The target is the pyrimidine/purine nucleoside phosphorylase of Leptonema illini, or possibly one domain of it. The site lies mainly on beta strands, where aromatic and sulfur-containing side chains sit among polar ones, with charged residues in nearby loops. The binder is a nanobody.

Target sequence: MEHFDNVRLVPKANIYDGGKCVSHTFYSEDWKKKTAGVMFPATHHFNTEEPERMDVIEGQCRVRLAGETDWKEYQKGEFFDVPGHSSFDIEIIETMHYICHFG

Starting nanobody: QVQLQESGGGLVQAGGSLRLSCAASGTTLSKYDVGWYRQAPGKERELVAGIDSDGYKYYADSVKGRFTISRDNAKNTVYLQMNSLKPEDTAVYYCAVDEWLEGSPFALKKYWGQGTQVTVSS

All structures here are models, and every binding outcome is computed from them rather than measured. Numbering runs sequentially along each chain, not by an antibody scheme. Each trial substitutes nanobody residues in the incumbent, the best design so far.

## Trial 1: F106->Y

In CDR3, F106 sits in a pocket formed by target M39, F46, E52, M54, F88, Y98 and C100. What does F106->Y do?

Result: Predicted binding is greatly reduced. Tyrosine keeps those contacts and hydrogen-bonds to target Y98, while nanobody A107 gains a backbone hydrogen bond to target N47 and nanobody P105 leaves target C21. Burying a hydroxyl in this mostly nonpolar pocket may cost more than the new bonds repay.

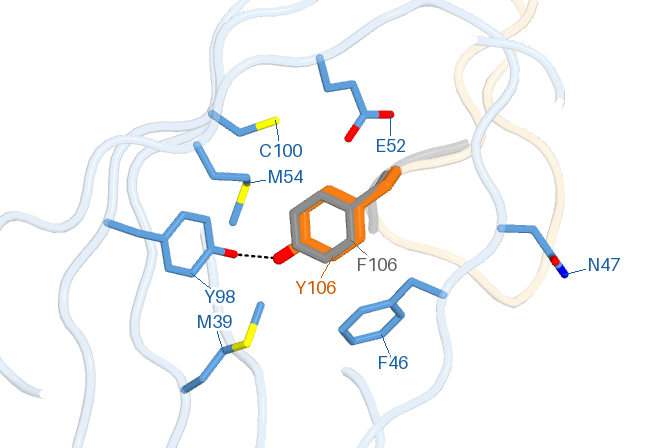
F106->Y with target M39, F46, M54 and Y98, showing the old side chain in gray, the new in orange and the target's residues in blue. These views use one predicted model apiece and draw its polar contacts as dashes; some don't hold up in repeat predictions, and the text doesn't count them.

## Trial 2: K109->R

K109 in CDR3 rests against target E49. How does K109->R fare?

Result: Predicted binding is essentially unchanged, and lysine stays. Arginine adds a salt bridge to E49, but nanobody W100 and P105 lose contact with target T35 and C21, respectively. These changes may offset each other.

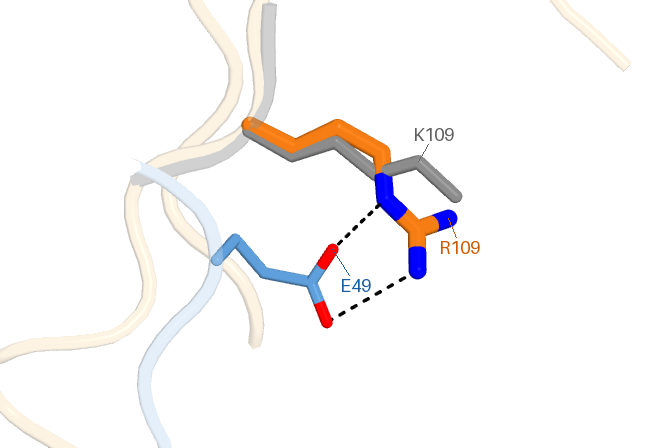
K109->R beside target E49.

## Trial 3: L108->N

L108 in CDR3 lies against target K33 and F102, and its backbone hydrogen-bonds to that of target E50. What follows from L108->N?

Result: The predicted loss is large, and the nanobody has no reliable placement. A polar amide is probably a poor partner for the phenylalanine ring and the lysine's hydrocarbon stem.

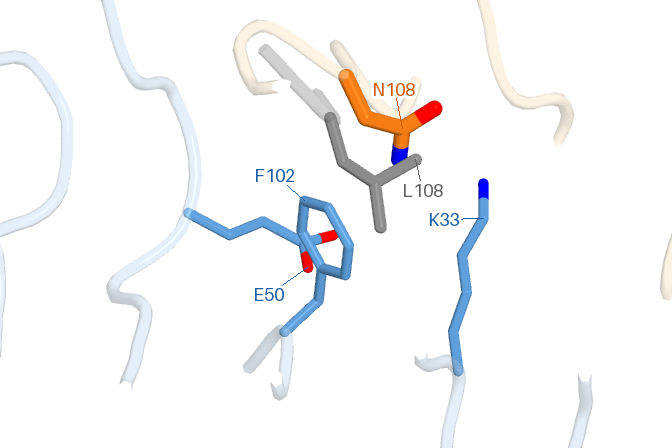
L108->N with target K33, E50 and F102.

## Trial 4: F106->L

What happens when F106->L puts an aliphatic side chain in the pocket around target M39, F46 and Y98?

Result: Predicted binding is sharply reduced. Leucine still meets target F46, M54, F88 and C100 but no longer reaches M39, E52 or Y98. Alongside the tyrosine result, this suggests the pocket needs both enough volume and a nonpolar tip.

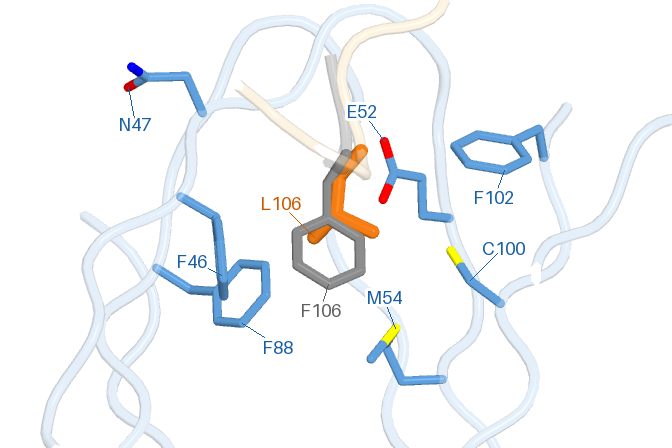
F106->L with target F46, M54, F88 and C100.

## Trial 5: S104->Y

S104 in CDR3 hydrogen-bonds to the backbone of target N47. What is the effect of S104->Y?

Result: This is a predicted loss. Tyrosine only grazes target Y16 and N47, the hydrogen bond disappears, and nanobody P105 leaves target C21. The ring seems to find too little packing to replace the polar contact.

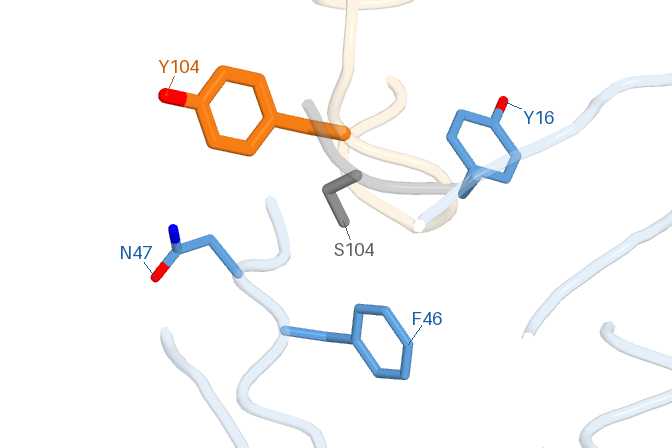
S104->Y near target Y16, F46 and N47.

## Trial 6: G50->Y + P105->E + F106->K

G50 in CDR2 brushes target W31, P105 in CDR3 contacts target Y16, C21 and F46, and F106 occupies the pocket. How does G50->Y + P105->E + F106->K turn out?

Result: Predicted binding is greatly reduced, with no dependable model of the complex. Placing charges against largely nonpolar surfaces is a plausible cause, though the substitutions cannot be judged separately.

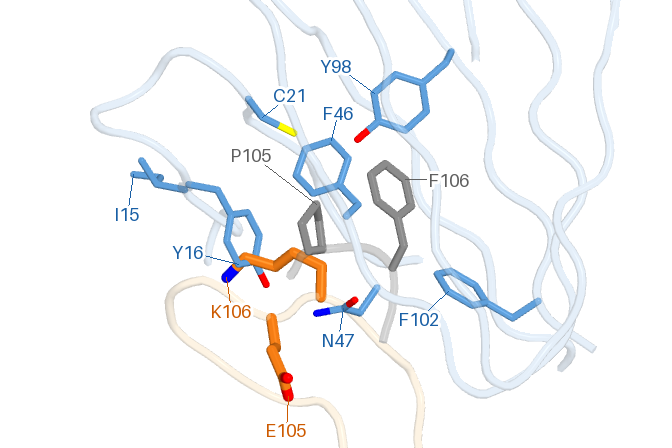
P105->E + F106->K, laid onto the earlier design's pose, with target Y16, C21, F46 and Y98.

## Trial 7: L108->G

What comes of L108->G, which removes the side chain lying against target K33 and F102?

Result: A large predicted loss follows, and the binding arrangement becomes uncertain. Glycine could in principle keep the backbone bond to target E50, so leucine's packing, or its restraint on the loop, probably matters.

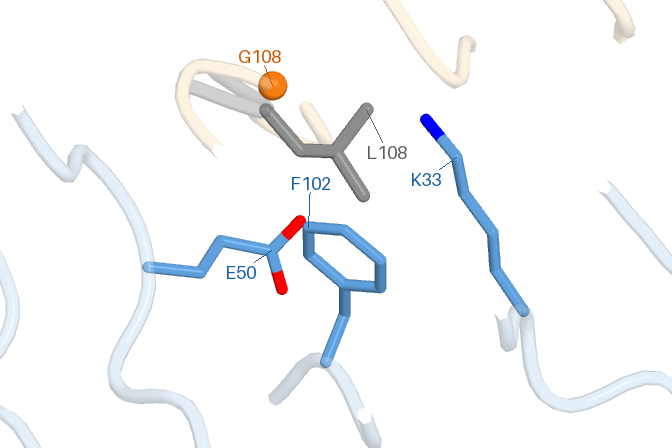
L108->G with target K33, E50 and F102.

## Trial 8: D33->N

D33 in CDR1 hydrogen-bonds to target Y27 and forms a salt bridge with target K33. What does the neutral amide of D33->N do?

Result: Predicted binding is severely reduced, and no trustworthy pose emerges. Asparagine is nearly the same size and can still hydrogen-bond, which points to the negative charge as the important feature.

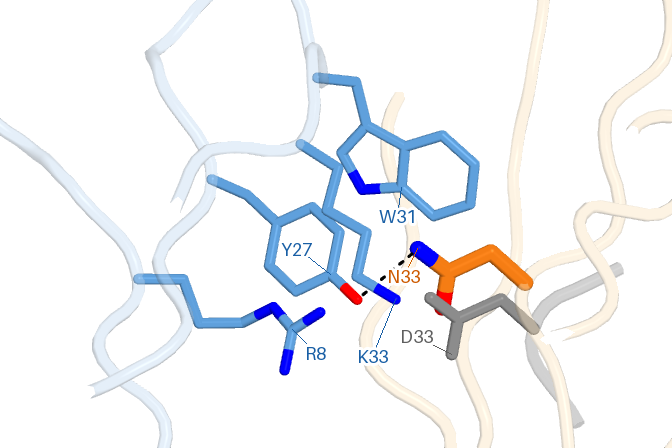
D33->N with target R8, Y27, W31 and K33.

## Trial 9: W100->F

W100 in CDR3 hydrogen-bonds to target Y16 and contacts target T35 and F102. How does W100->F compare?

Result: Predicted binding is improved, and this design becomes the incumbent. Phenylalanine keeps only the F102 contact. Nanobody L108 gains packing against target E50, while S104 loses its bond to target N47 and P105 leaves target C21. The smaller ring may let the loop settle better, but the contacts do not explain the gain.

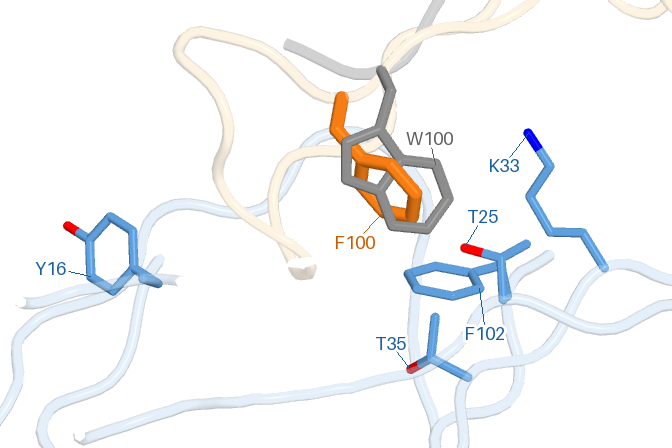
W100->F with target Y16, T35 and F102.

## Trial 10: L108->I

L108 now nestles against target K33, E50 and F102. What happens with its isomer, L108->I?

Result: The predicted loss is large, with no reliable docked structure. Isoleucine is similarly hydrophobic but branches closer to the backbone. With asparagine and glycine also faring poorly, the position appears to depend on leucine's particular shape.

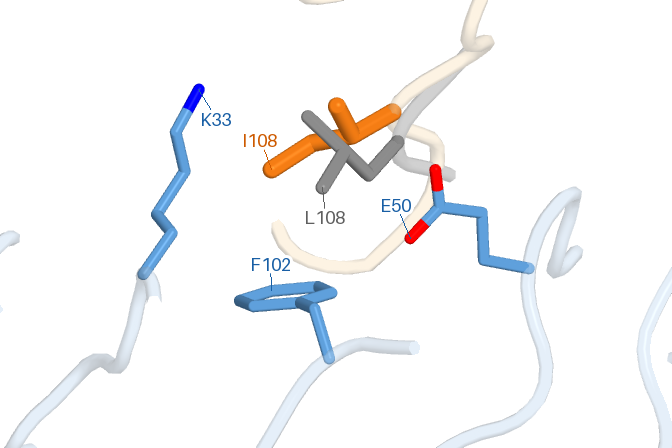
L108->I with target K33, E50 and F102.

## Trial 11: K57->M + L101->K + K109->R

K57 in CDR2 skims target W31. In CDR3, L101 and K109 contact target E49, the lysine now through a salt bridge too. What does K57->M + L101->K + K109->R bring?

Result: Predicted binding is reduced. K101 and R109 preserve the E49 contacts without adding a salt bridge, and M57 has no lasting contact. Nanobody D52 loses its packing and salt bridge with target R8, and Y58 leaves target D30. Those CDR2 losses may explain the outcome, though no single substitution can be blamed.

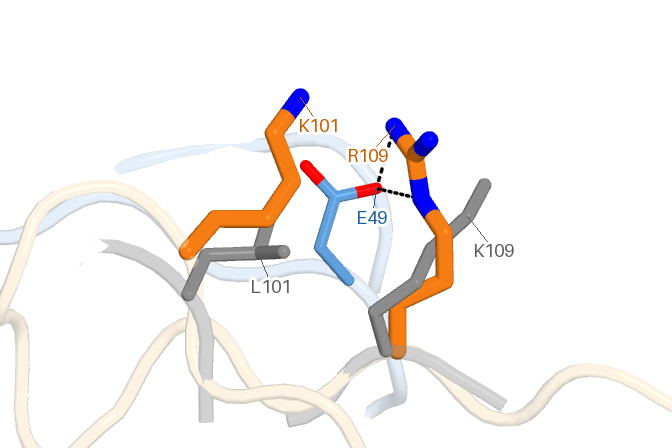
L101->K + K109->R beside target E49.

## Trial 12: P105->S

In the incumbent, P105 rests on target Y16. What is the effect of P105->S?

Result: Predicted binding is strongly reduced. Serine hardly meets Y16, although nanobody D33 gains packing against target Y27. Proline probably supplies both a nonpolar surface and a rigid backbone that positions neighboring F106.

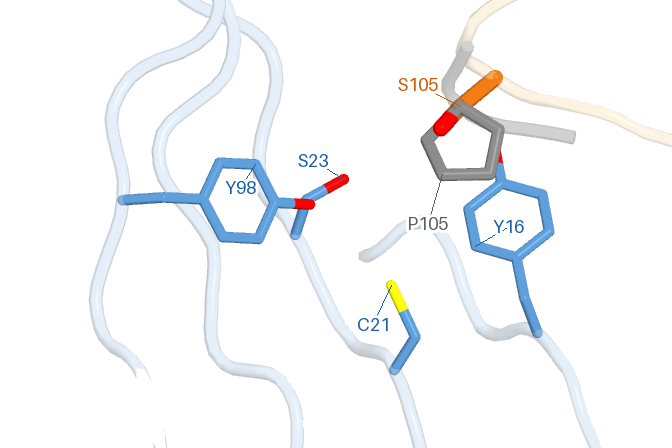
P105->S with target Y16, C21, S23 and Y98.

## Trial 13: F100->L + F106->I + K109->H

F100 contacts target F102, F106 fills the pocket, and K109 pairs with target E49. How does F100->L + F106->I + K109->H fare?

Result: There is a large predicted loss, and the nanobody's placement is unresolved. Losing the ring at 106 is a reasonable suspect given the earlier leucine result, but the other substitutions may contribute.

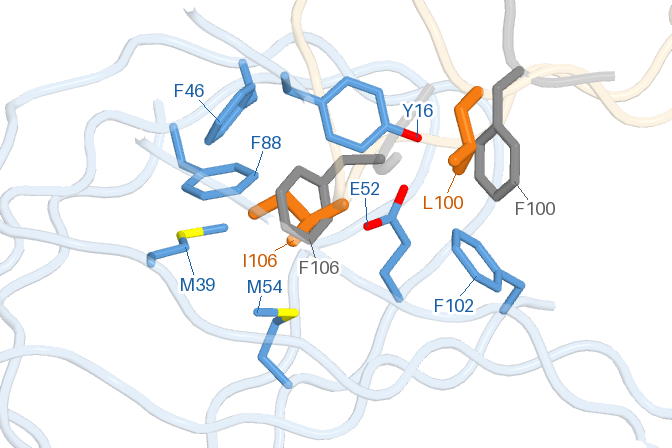
F100->L + F106->I with target M39, F46, M54, F88 and F102.

## Trial 14: Y32->H + S104->N + A107->G

Y32 in CDR1 has no persistent target contact. In CDR3, S104 now just grazes target Y16 and F46, and A107 lightly touches target N47, T48, E49 and E52. What follows from Y32->H + S104->N + A107->G?

Result: The combination gives a predicted gain and becomes the incumbent. N104 lies against target F46 and hydrogen-bonds to the N47 backbone, and nanobody P105 regains target C21. H32 has no stable contact, and G107 remains marginal. Packing is lost between nanobody D52 and target R8, L101 and target E49, and F106 and target E52. Asparagine's contacts offer a plausible explanation, but the credit belongs to the set.

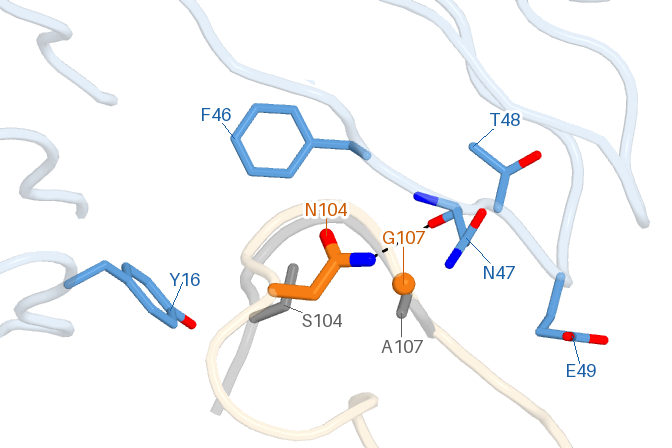
S104->N + A107->G with target Y16, F46, N47, T48 and E49.

## Trial 15: F100->K

F100 now lies against target K33 and F102. What does F100->K do?

Result: Predicted binding is reduced. Lysine trades both contacts for a hydrogen bond to target N14. Nanobody K109 gains a salt bridge to target E49, but N104 and L108 lose packing against target F46 and E50, respectively. A ring likely suits this surface better than a positive charge near target K33.

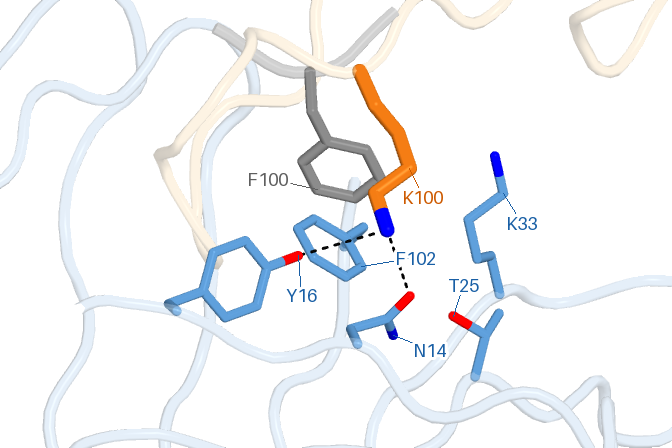
F100->K with target N14, K33 and F102.

## Trial 16: G50->F + G103->K + K110->M

G50 brushes target W31, while in CDR3, G103 skims target Y16 and K110 contacts target E50. How does G50->F + G103->K + K110->M compare?

Result: The set brings a predicted loss. F50 packs against target Y27 and W31, K103 stays marginal, and M110 keeps the E50 contact. Nanobody D52 and L101 regain packing with target R8 and E49, while Y58 leaves target D30. The contacts give no clear reason, though losing glycine flexibility or the charge near E50 could matter.

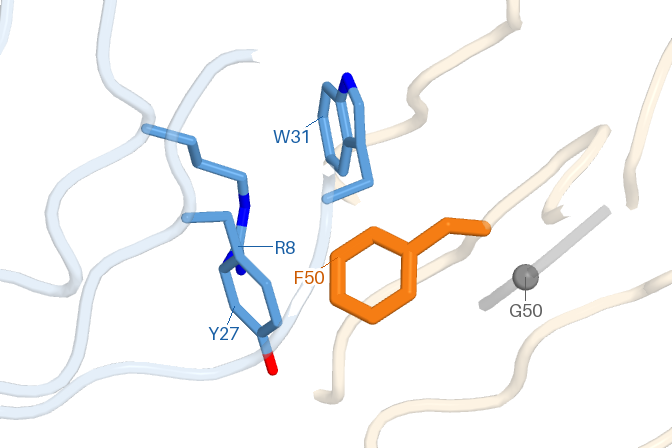
G50->F with target R8, Y27 and W31.

## Trial 17: D52->E

D52 in CDR2 forms a salt bridge with target R8. What comes of lengthening it with D52->E?

Result: Predicted binding is improved, making this the incumbent. Glutamate keeps the salt bridge, packs against target Y27 and W31, and hydrogen-bonds to W31. The extra methylene apparently brings these aromatics within reach while preserving the charge pair.

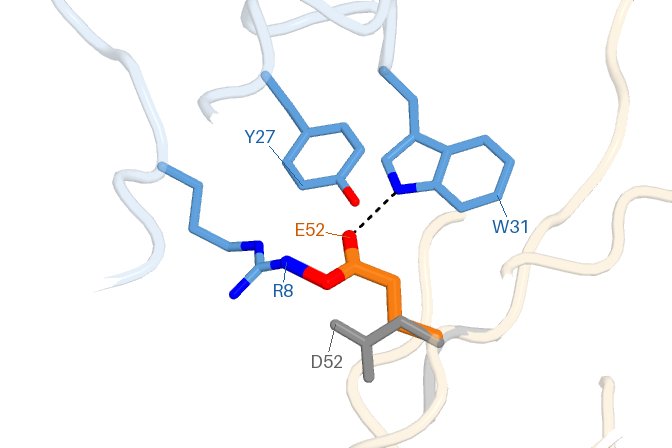
D52->E with target R8, Y27 and W31.

## Trial 18: E52->S

Nanobody E52 engages target R8, Y27 and W31. What happens with E52->S?

Result: The predicted loss is large, so glutamate stays. Serine makes only faint contact with R8 and W31, and the salt bridge is gone. The series of serine, aspartate and glutamate suggests that both charge and length count.

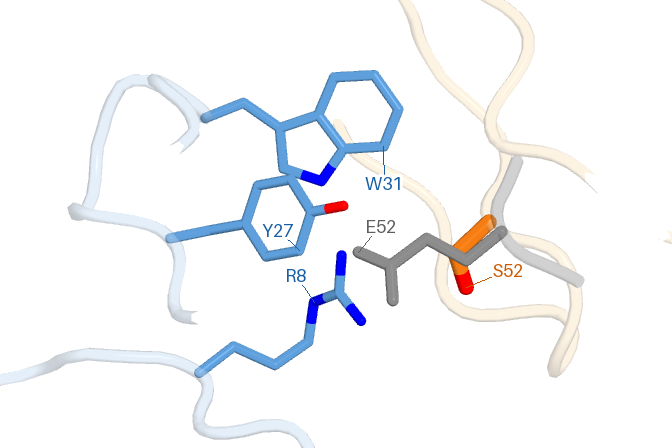
E52->S with target R8, Y27 and W31.

## What the target wants

The best design comes from trial 17 and carries Y32->H + D52->E + W100->F + S104->N + A107->G. Its predicted binding is greatly improved over the start, and its interface is modeled with confidence.

Final nanobody: QVQLQESGGGLVQAGGSLRLSCAASGTTLSKHDVGWYRQAPGKERELVAGIESDGYKYYADSVKGRFTISRDNAKNTVYLQMNSLKPEDTAVYYCAVDEFLEGNPFGLKKYWGQGTQVTVSS

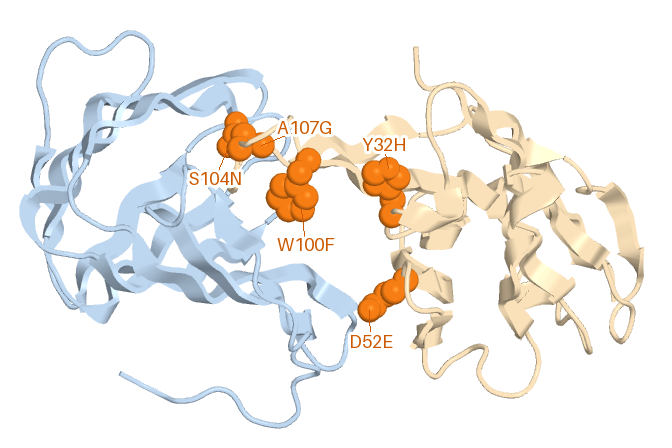
The whole final complex, with the target in pale blue, the nanobody in pale orange and side chains that differ from the start as orange spheres.

The predictions favor a closely fitted, nonpolar CDR3 core: phenylalanine at 106 in the pocket of target M39, F46, M54, F88, Y98 and C100, proline at 105 against target Y16, and leucine at 108 against target K33 and F102. At 100, phenylalanine does better than tryptophan or lysine. Position 104 appears to suit a compact polar residue that reaches the target N47 backbone, although asparagine is tested only in combination.

Acidic residues support the other side of the interface, with aspartate at 33 pairing with target K33 and glutamate at 52 spanning target R8, Y27 and W31. Position 109, beside target E49, accepts lysine or arginine.

The predictions argue against neutralizing 33 or 52, putting tyrosine at 104, replacing proline at 105, or changing shape or polarity at 106 and 108, even by substitutions that look conservative.